# An antibody Fv against a helical face of a bAvd-like protein

The target, a bAvd-like domain-containing protein or one domain of it: MEPIEEATKCYDQMLIVERYERVISYLYPIAQSIPSKHGVAREMFLKCLLGQVELFIVAGKSNQVSKLYAAHAGLAMLRFWLRFLAGIQKPHAMTPHQVETAQVLIAEVGRILGSWIGRVNRKGQAGK

The starting antibody: VH: EVQLVESGGGLIQPGGSLRLSCAASGLPIFINYMHWVRQAPGKGLEWVSVLYILGRISYADSVKGRFTISRNNSKNTLYLQMNSLRAEDTAIYYCARISVDESSSWGQGTLVTVSS VL: DIQMTQSPSSVSASVGDRVTITCRASQGISKFLAWYQQKPGKAPQLLIYAADKLQSGVPPRFSGSGSGTDFTLTITSLQPEDFASYYCQQQAVRPRLTFGGGTKVEIK

Structure prediction before any mutation:
């Protein structure tokens, strides 16, 4: 692996983890307040929310585009849980405003991930 | 547009206490790494403290046990409570959001002078 | 803790000169290094992030290079507004951030 490509990979991992920590900081306290009646959904959401960090770190350490696509799938699952929790009533799990705010933060992470995937794909094509 | 405005600096005697504030607009401080950085007159920049995600905190060794970083999320304001002040704490204190990319932001600073 | 050794501590230079400032980390920090410019009485302003990426609005006469432990800030044609103090900062070991000791660029 070229030194420039390895250095770029390390930067992408640090940046995306830094941005994703904003998502955690917003959603983790909200998730802790989800009523116990929705405890299974809360647990699944928390596992998805926190587990996403592993997906980013694995992608950064591996230089495999498949790990980046796994991280992309993790973000898609997180967005699913947000929509699911927004639909839960009596008692409410998450407000539409909370979901909208979270989606804005997640979109920034998604843009960083998309750019990272694009760079890795171009390097793979050039290496043929 | 992100703006960070520090206040609460002034002249204080050694052993005294002072509370600095940093009012933020254009960013929610509770989802950002918020730092205090100081600069003694004619000297370089010295990192002081950070409020990390989910309320995790770290301090420079020189201020541990004397300074306390905190925040009020409803006022979007970061604080630095400074106790047992010493002459070497004399500095301009900056509030900053520091990031690995170009999104880092700094306030203009507030002067703290610790002198008899 | 990571120590950041910045040199020189000061440099006297004329407009149009090439100025080179170096920063060394006590352990590898990859490309997680920022350069700041500070004019007297002002807050630091970000010049370069990720070792070699220019902040928006920074003139192309500024450049950064390096990875690992050794980093360089270069001003290729010094202008009157460039007389200021410059600091490197590591961002690899968190949450504790560390600054270099600074370099004052003065008019000769």
């Amino acid at each position: 692996m070229e030194p420039i490509e390895e250095a770029t990979k390390c930067y992408d991992q640090m940046l995306i983890v830094e941005r994703y920590e904003r998502v955690i900081s917003y959603l983790y306290p909200i998730a802790q307040s989800i009523p116990s009646k929705h405890g299974v959904a809360r647990e699944m959401f928390l596992k998805c929310l926190l587990g996403q960090v592993e997906l980013f770190i694995v992608a950064g350490k591996s230089n495999q585009v498949s790990k980046l696509y796994a991280a992309h799938a993790g973000l898609a699952m997180l967005r699913f849980w947000l929509r699911f929790l927004a639909g839960i009533q009596k008692p409410h799990a998450m407000t539409p405003h909370q979901v909208e705010t979270a989606q804005v933060l997640i979109a920034e992470v998604g843009r960083i991930l998309g750019s990272w995937i694009g760079r890795v794909n171009r390097k793979g094509q050039a290496g043929k | 547009e992100v703006q960070l405005v520090e206040s609460g600096g002034g002249l204080i005697q050694p052993g005294g206490s002072l509370r600095l504030s940093c009012a933020a607009s254009g960013l929610p401080i509770f989802i950002n790494y918020m730092h205090w950085v100081r600069q003694a007159p004619g000297k370089g920049l010295e990192w002081v403290s950070v409020l990390y995600i989910l309320g995790r905190i770290s301090y420079a060794d020189s201020v541990k046990g004397r300074f306390t970083i905190s925040r009020n999320n409803s006022k979007n304001t970061l604080y630095l409570q400074m106790n047992s002040l010493r002459a070497e704490d004399t500095a301009i204190y900056y509030c900053a959001r520091i990031s690995v990319d170009e999104s880092s932001s700094w306030g203009q600073g507030t002067l703290v002078t610790v002198s008899s | 803790d990571i120590q950041m050794t910045q040199s020189p501590s000061s440099v006297s230079a004329s407009v149009g000169d090439r100025v080179t400032i170096t920063c060394r980390a006590s352990q590898g920090i990859s490309k997680f290094l920022a350069w700041y410019q500070q004019k007297p009485g002002k807050a630091p302003q970000l010049l370069i992030y990720a070792a070699d990426k220019l902040q928006s609005g920074v003139p192309p006469r500024f450049s950064g290079s390096g990875s690992g432990t050794d980093f360089t800030l270069t001003i290729t044609s010094l202008q009157p507004e460039d007389f200021a103090s410059y600091y490197c900062q590591q961002q690899a070991v968190r949450p504790r951030l560390t600054f270099g000791g600074g370099t004052k660029v003065e008019i000769k």

The site is a helical surface where hydrophobic Y11, M14 and L15 lead into charged E18, R19, E21 and R22, followed by S25, Y26, Y28 and P29. Antibody residues are marked VH or VL, and unmarked residues are the target's. Numbering is sequential along each chain. Every structure and binding outcome here comes from prediction rather than measurement.

## The Y11 patch and the charged center

The first design is VL Y49I + A50R. The framework residue VL Y49 grazes Y11, and VL A50 rests against it. Relative to the start, predicted binding deteriorates. No reliable pose emerges, so the new contacts are unknown. Arginine may be too large for the space beside the Y11 ring.

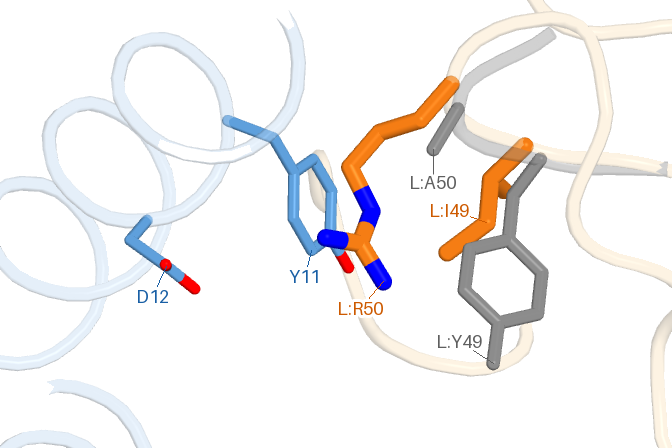
VL Y49I + A50R laid onto the earlier pose near Y11 and D12, with old side chains gray, new ones orange and target residues blue. The close-ups each come from a single predicted structure, whose polar contacts are dashed; the discussion ignores those that don't recur across predictions.

Next comes VH D101K with VL K31W + K53M. VH D101 lies against L15 and forms a salt bridge with R19, while VL K31 brushes A7 and VL K53 contacts Y11. These swaps are predicted to disfavor binding strongly, and the model cannot place the antibody with confidence. A plausible cause is that lysine turns attraction to R19 into repulsion, though the VL swaps may contribute.

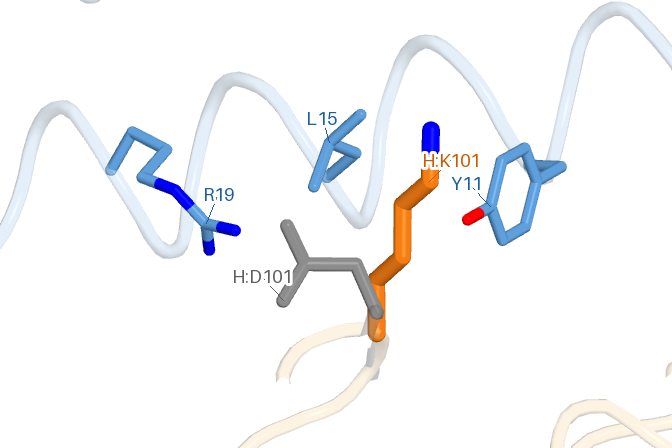
VH D101K with Y11, L15 and R19.

In VH I53R + S99R + V100F, the old isoleucine touches E21 and the serine hydrogen-bonds to E18 and R19. The valine nestles among Y11, M14, L15 and E18, bonding to E18 through its backbone. Following these swaps, predicted binding is greatly reduced. The pose is again uncertain. All three side chains grow, which may crowd the interface, and two bring positive charge toward R19 and R22.

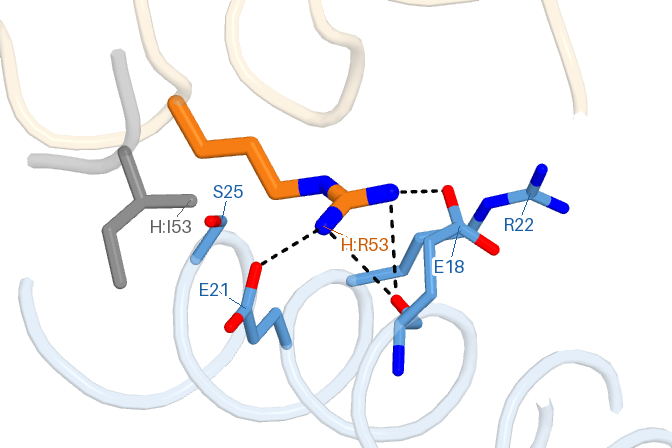
VH I53R with E18, E21, R22 and S25.

## Y26, A7 and R19

VH F30L + S103V replaces a ring lying on Y26 and a serine hydrogen-bonded to R19. Against the start, still the best design so far, predicted binding is about unchanged. VH L30 only skims S25, VH V103 makes no lasting contact, and VH S99 loses its bond to E18. These contacts appear dispensable, but the swaps are not kept.

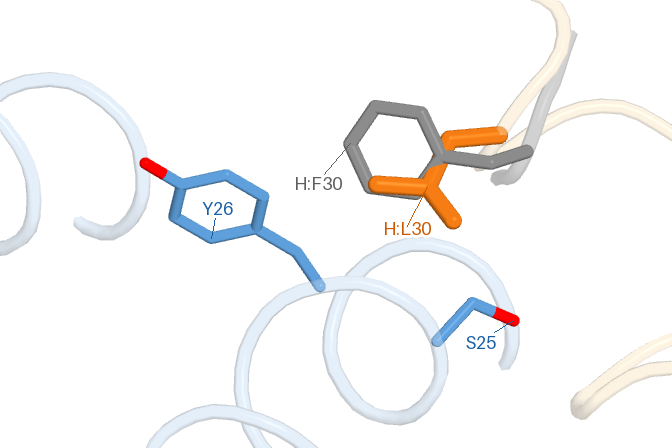
VH F30L with S25 and Y26.

VH F30E with VL K31I changes the same ring on Y26 and the lysine that brushes A7. The pair is predicted to favor binding and becomes the best design so far. VH E30 still lies on Y26, and VL I31 now covers both A7 and Y11, although VH I31 loses S25. A branched hydrocarbon probably suits the A7 methyl and Y11 ring better than lysine, but neither swap is tested alone.

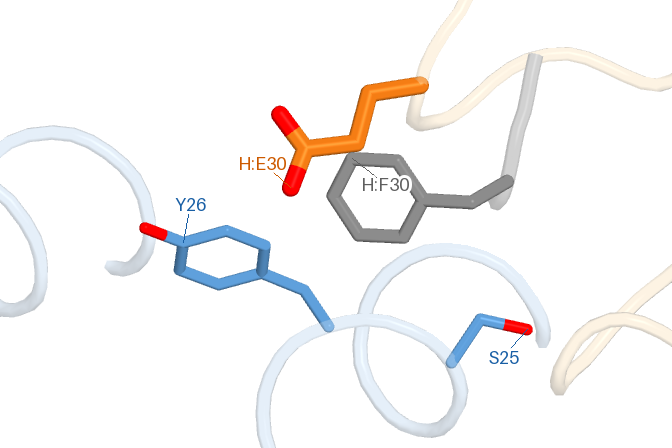
VH F30E with S25 and Y26.

The next design is VH D101L with VL S30I. The aspartate touches L15 and pairs with R19, close to the like-charged E18, and the serine just reaches C10. After these swaps, predicted binding falls sharply, so both are dropped. There is no dependable pose to inspect. Leucine could suit L15, but like the earlier lysine it offers R19 no hydrogen-bond acceptor, which may be the shared problem.

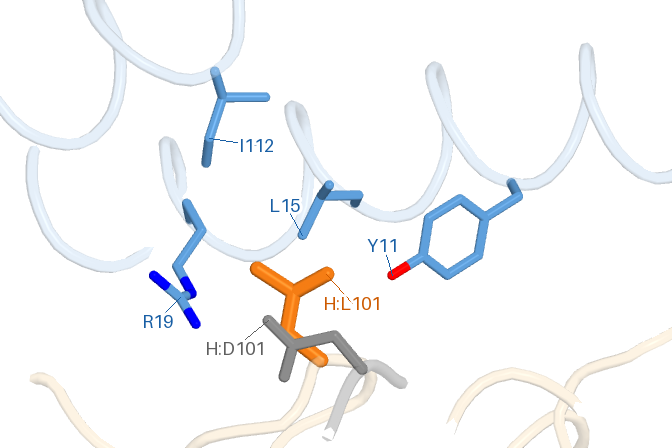
VH D101L with Y11, L15, R19 and I112.

## Around R22 and M14

In VH N32Y + V100L with VL Q91L, the asparagine hydrogen-bonds to R22, the valine sits on M14, L15 and E18, and the glutamine has no stable target contact. Relative to the best design so far, predicted binding improves, and all three swaps carry forward.

VH Y32 lies against R22, while VH L100 keeps the valine's contacts and adds a backbone hydrogen bond to Y11. VL L91 stays off the target. VH P28 gains Y26 and the target's T101, as VH E30 leaves Y26 and VH S99 loses its bond to R19. Aromatic rings pair well with arginine, and leucine may fill its niche without the bulk of phenylalanine, though the credit cannot be divided.

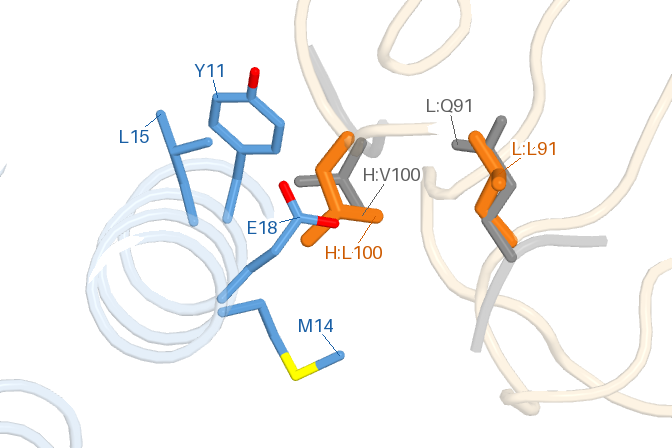
VH V100L and VL Q91L with Y11, M14, L15 and E18.

VH I31L with VL F32I + A92Y follows. VH I31 touches R22, Y26 and L105, VL F32 covers C10, Y11 and M14, and VL A92 barely reaches M14. Together the swaps are predicted to favor binding, giving a new best design so far.

VH L31 contacts R22 and bonds to it through the backbone. VL I32 retains Y11 and M14, while VL Y92 takes over C10 and presses on M14. VH I53 gains R22, VH L54 trades Y28 for E21, and VH P28 withdraws. The two VL swaps may be complementary, one shrinking as the other grows over the same nonpolar patch.

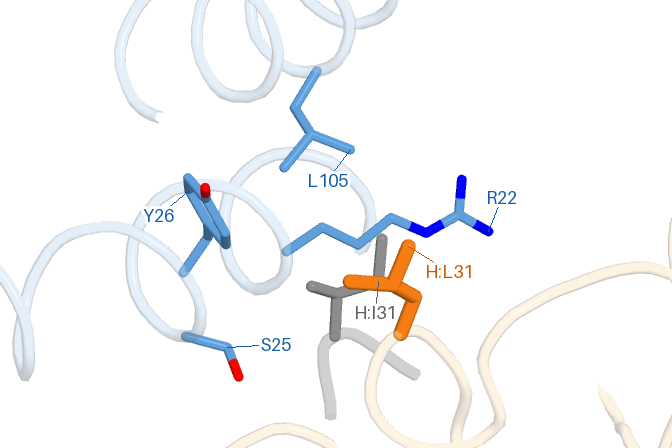
VH I31L with R22, S25, Y26 and L105.

## The VH loops and their surroundings

The next design is VH I53L + L54Y with VL Y92L. VH I53 touches E21 and R22, VH L54 spans E21, I24 and S25, and VL Y92 covers C10 and M14. With these swaps, predicted binding is reduced, and they are set aside. VH L53 trades R22 for S25, and VH Y54 adds a hydrogen bond to the E21 backbone. However, VL L92 loses C10 and VH L31 no longer packs against R22. The lost packing may outweigh the new bond.

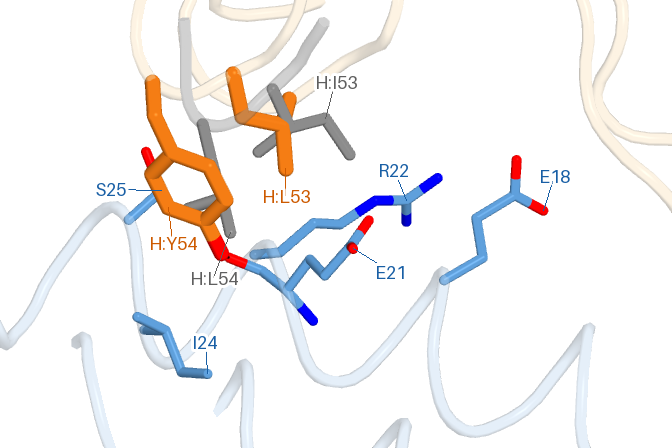
VH I53L + L54Y with E18, E21, R22, I24 and S25.

VH Y33W + D101N changes the tyrosine that touches and hydrogen-bonds to E21, and the aspartate paired with R19. Predicted binding stays about level with the best design so far, which is retained. VH W33 preserves both interactions with E21, and VH N101 keeps L15 while hydrogen-bonding to R19. VH L31 and VH I53 leave R22, but contacts form with L105, Y28 and P29. Set beside lysine and leucine, asparagine suggests that R19 needs an acceptor more than a full negative charge.

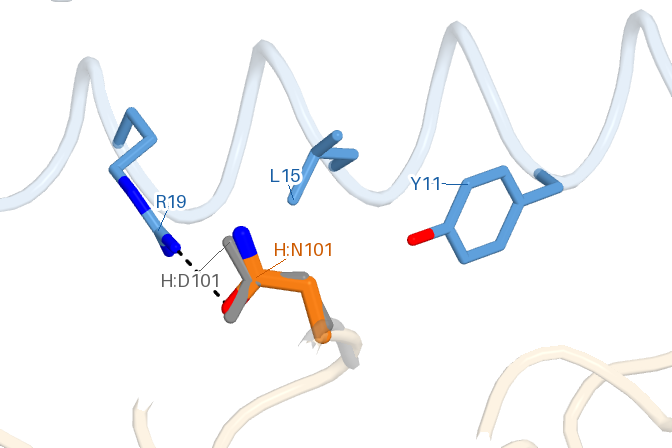
VH D101N with Y11, L15 and R19.

VH I29V + E102R alters two residues with no persistent target contact. The pair is predicted to favor binding and is carried forward. Neither new side chain engages the target either. VH L54 gains Y28 and P29, VH L31 and VH I53 leave R22, and VH D101 sits near E18 again. Similar shifts occur in the previous design, so the contacts do not explain the gain.

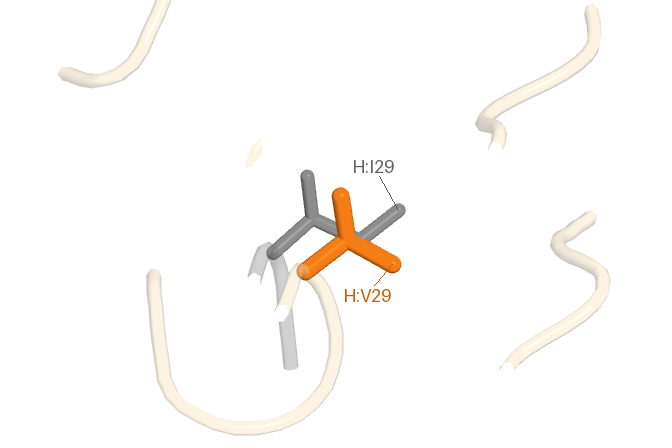
VH I29V, with no target residue close enough to be drawn.

## The VL loops and the R22 contact

In VL I32L + A50V, the isoleucine lies on Y11 and M14, and the alanine on Y11. Following these swaps, predicted binding is greatly reduced. Both new residues keep those partners, but backbone-mediated hydrogen bonds vanish between VH L100 and Y11 and between VL S30 and A7. The fit around Y11 seems tight enough that small changes of shape displace the neighbors.

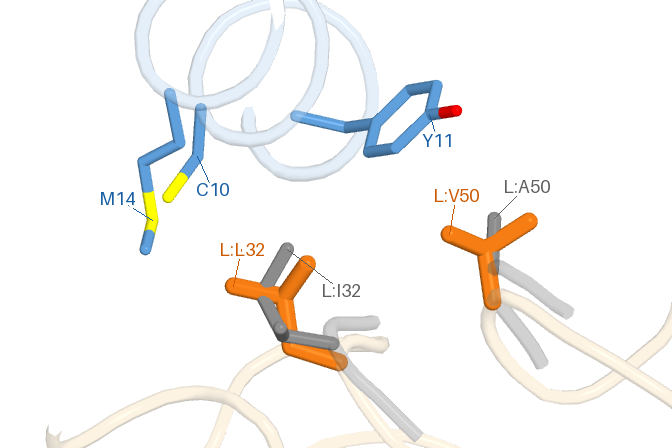
VL I32L + A50V with C10, Y11 and M14.

With the best design so far unchanged, VH Y32R joins VL I31R + Y92L. The old residues contact R22, the A7–Y11 patch and M14, respectively. By comparison, predicted binding deteriorates sharply. Those contacts remain and VH S99 regains its bond to E18, but VL R94 loses M14. VH R32 places a positive charge beside R22 and VL R31 puts another on a largely nonpolar surface, both likely costs.

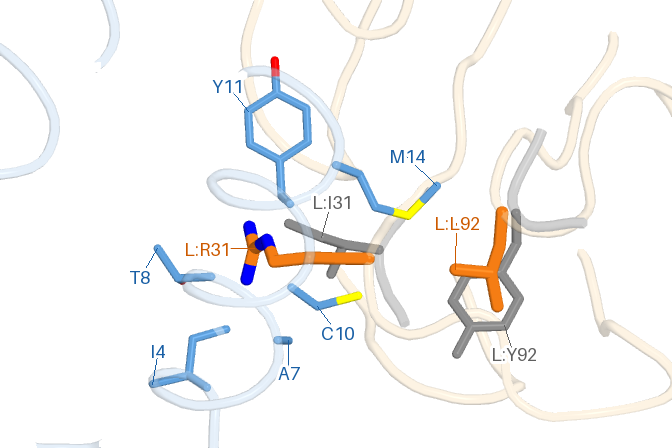
VL I31R + Y92L with I4, A7, T8, C10, Y11 and M14.

VH Y32F + L54P with VL I31Q again changes the residues on R22 and A7–Y11, plus the leucine against S25, Y28 and P29. The combination is predicted to disfavor binding strongly and is not kept. VH F32 and VL Q31 hold their partners, but VH P54 loses steady contact and VH I53 leaves E21. Proline may distort CDR-H2, and glutamine is probably too polar for its patch. The effect of the missing tyrosine hydroxyl cannot be separated from these.

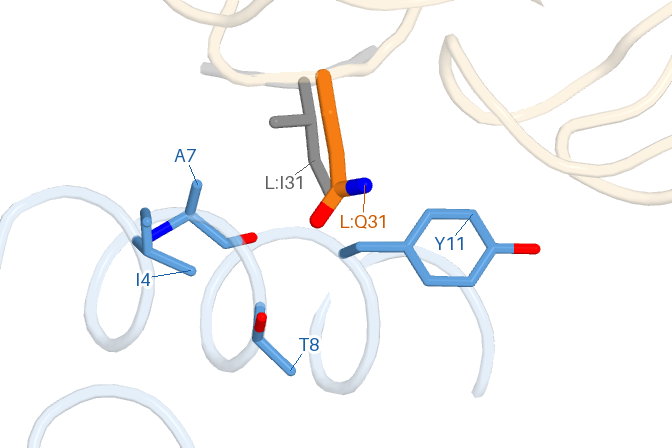
VL I31Q with I4, A7, T8 and Y11.

## The assembled interface

The best design overall carries VH I29V + F30E + I31L + N32Y + V100L + E102R and VL K31I + F32I + Q91L + A92Y. It is predicted to bind far better than the start, with a confidently modelled interface.

Its sequence: VH: EVQLVESGGGLIQPGGSLRLSCAASGLPVELYYMHWVRQAPGKGLEWVSVLYILGRISYADSVKGRFTISRNNSKNTLYLQMNSLRAEDTAIYYCARISLDRSSSWGQGTLVTVSS VL: DIQMTQSPSSVSASVGDRVTITCRASQGISIILAWYQQKPGKAPQLLIYAADKLQSGVPPRFSGSGSGTDFTLTITSLQPEDFASYYCQQLYVRPRLTFGGGTKVEIK

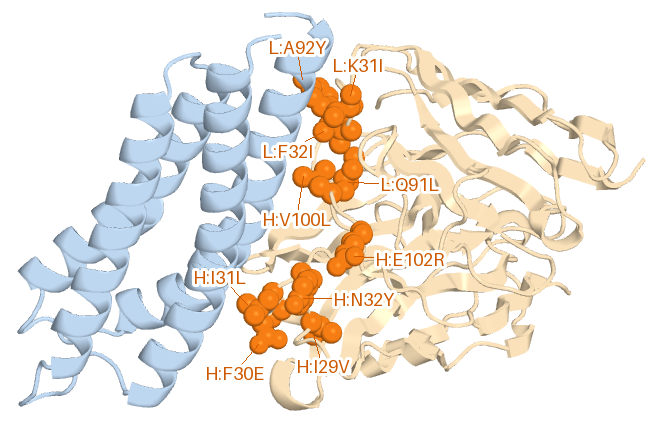
The final complex, with the target pale blue, the antibody pale orange and the changed side chains as orange spheres.

## What this target wants

The predictions favor closely fitted hydrophobic side chains over A7, Y11, M14 and L15: isoleucine at VL 31 and VL 32, a small alanine at VL 50, tyrosine at VL 92 and leucine at VH 100.

In the charged center, they favor an acceptor for R19 at VH 101, either aspartate or asparagine, and an aromatic hydrogen-bond donor for E21 at VH 33. Tyrosine at VH 32 lies against R22, and VL R94, never varied, forms a salt bridge with E18. Farther along, aliphatic VH L31, VH I53 and VH L54 cover the stretch from E21 to P29.

Since swaps always come in groups, the cautions are inferences. The predictions disfavor positive charge facing R19 or R22, a purely nonpolar side chain at VH 101, polar residues at VL 31, extra bulk at VL 50 and proline at VH 54.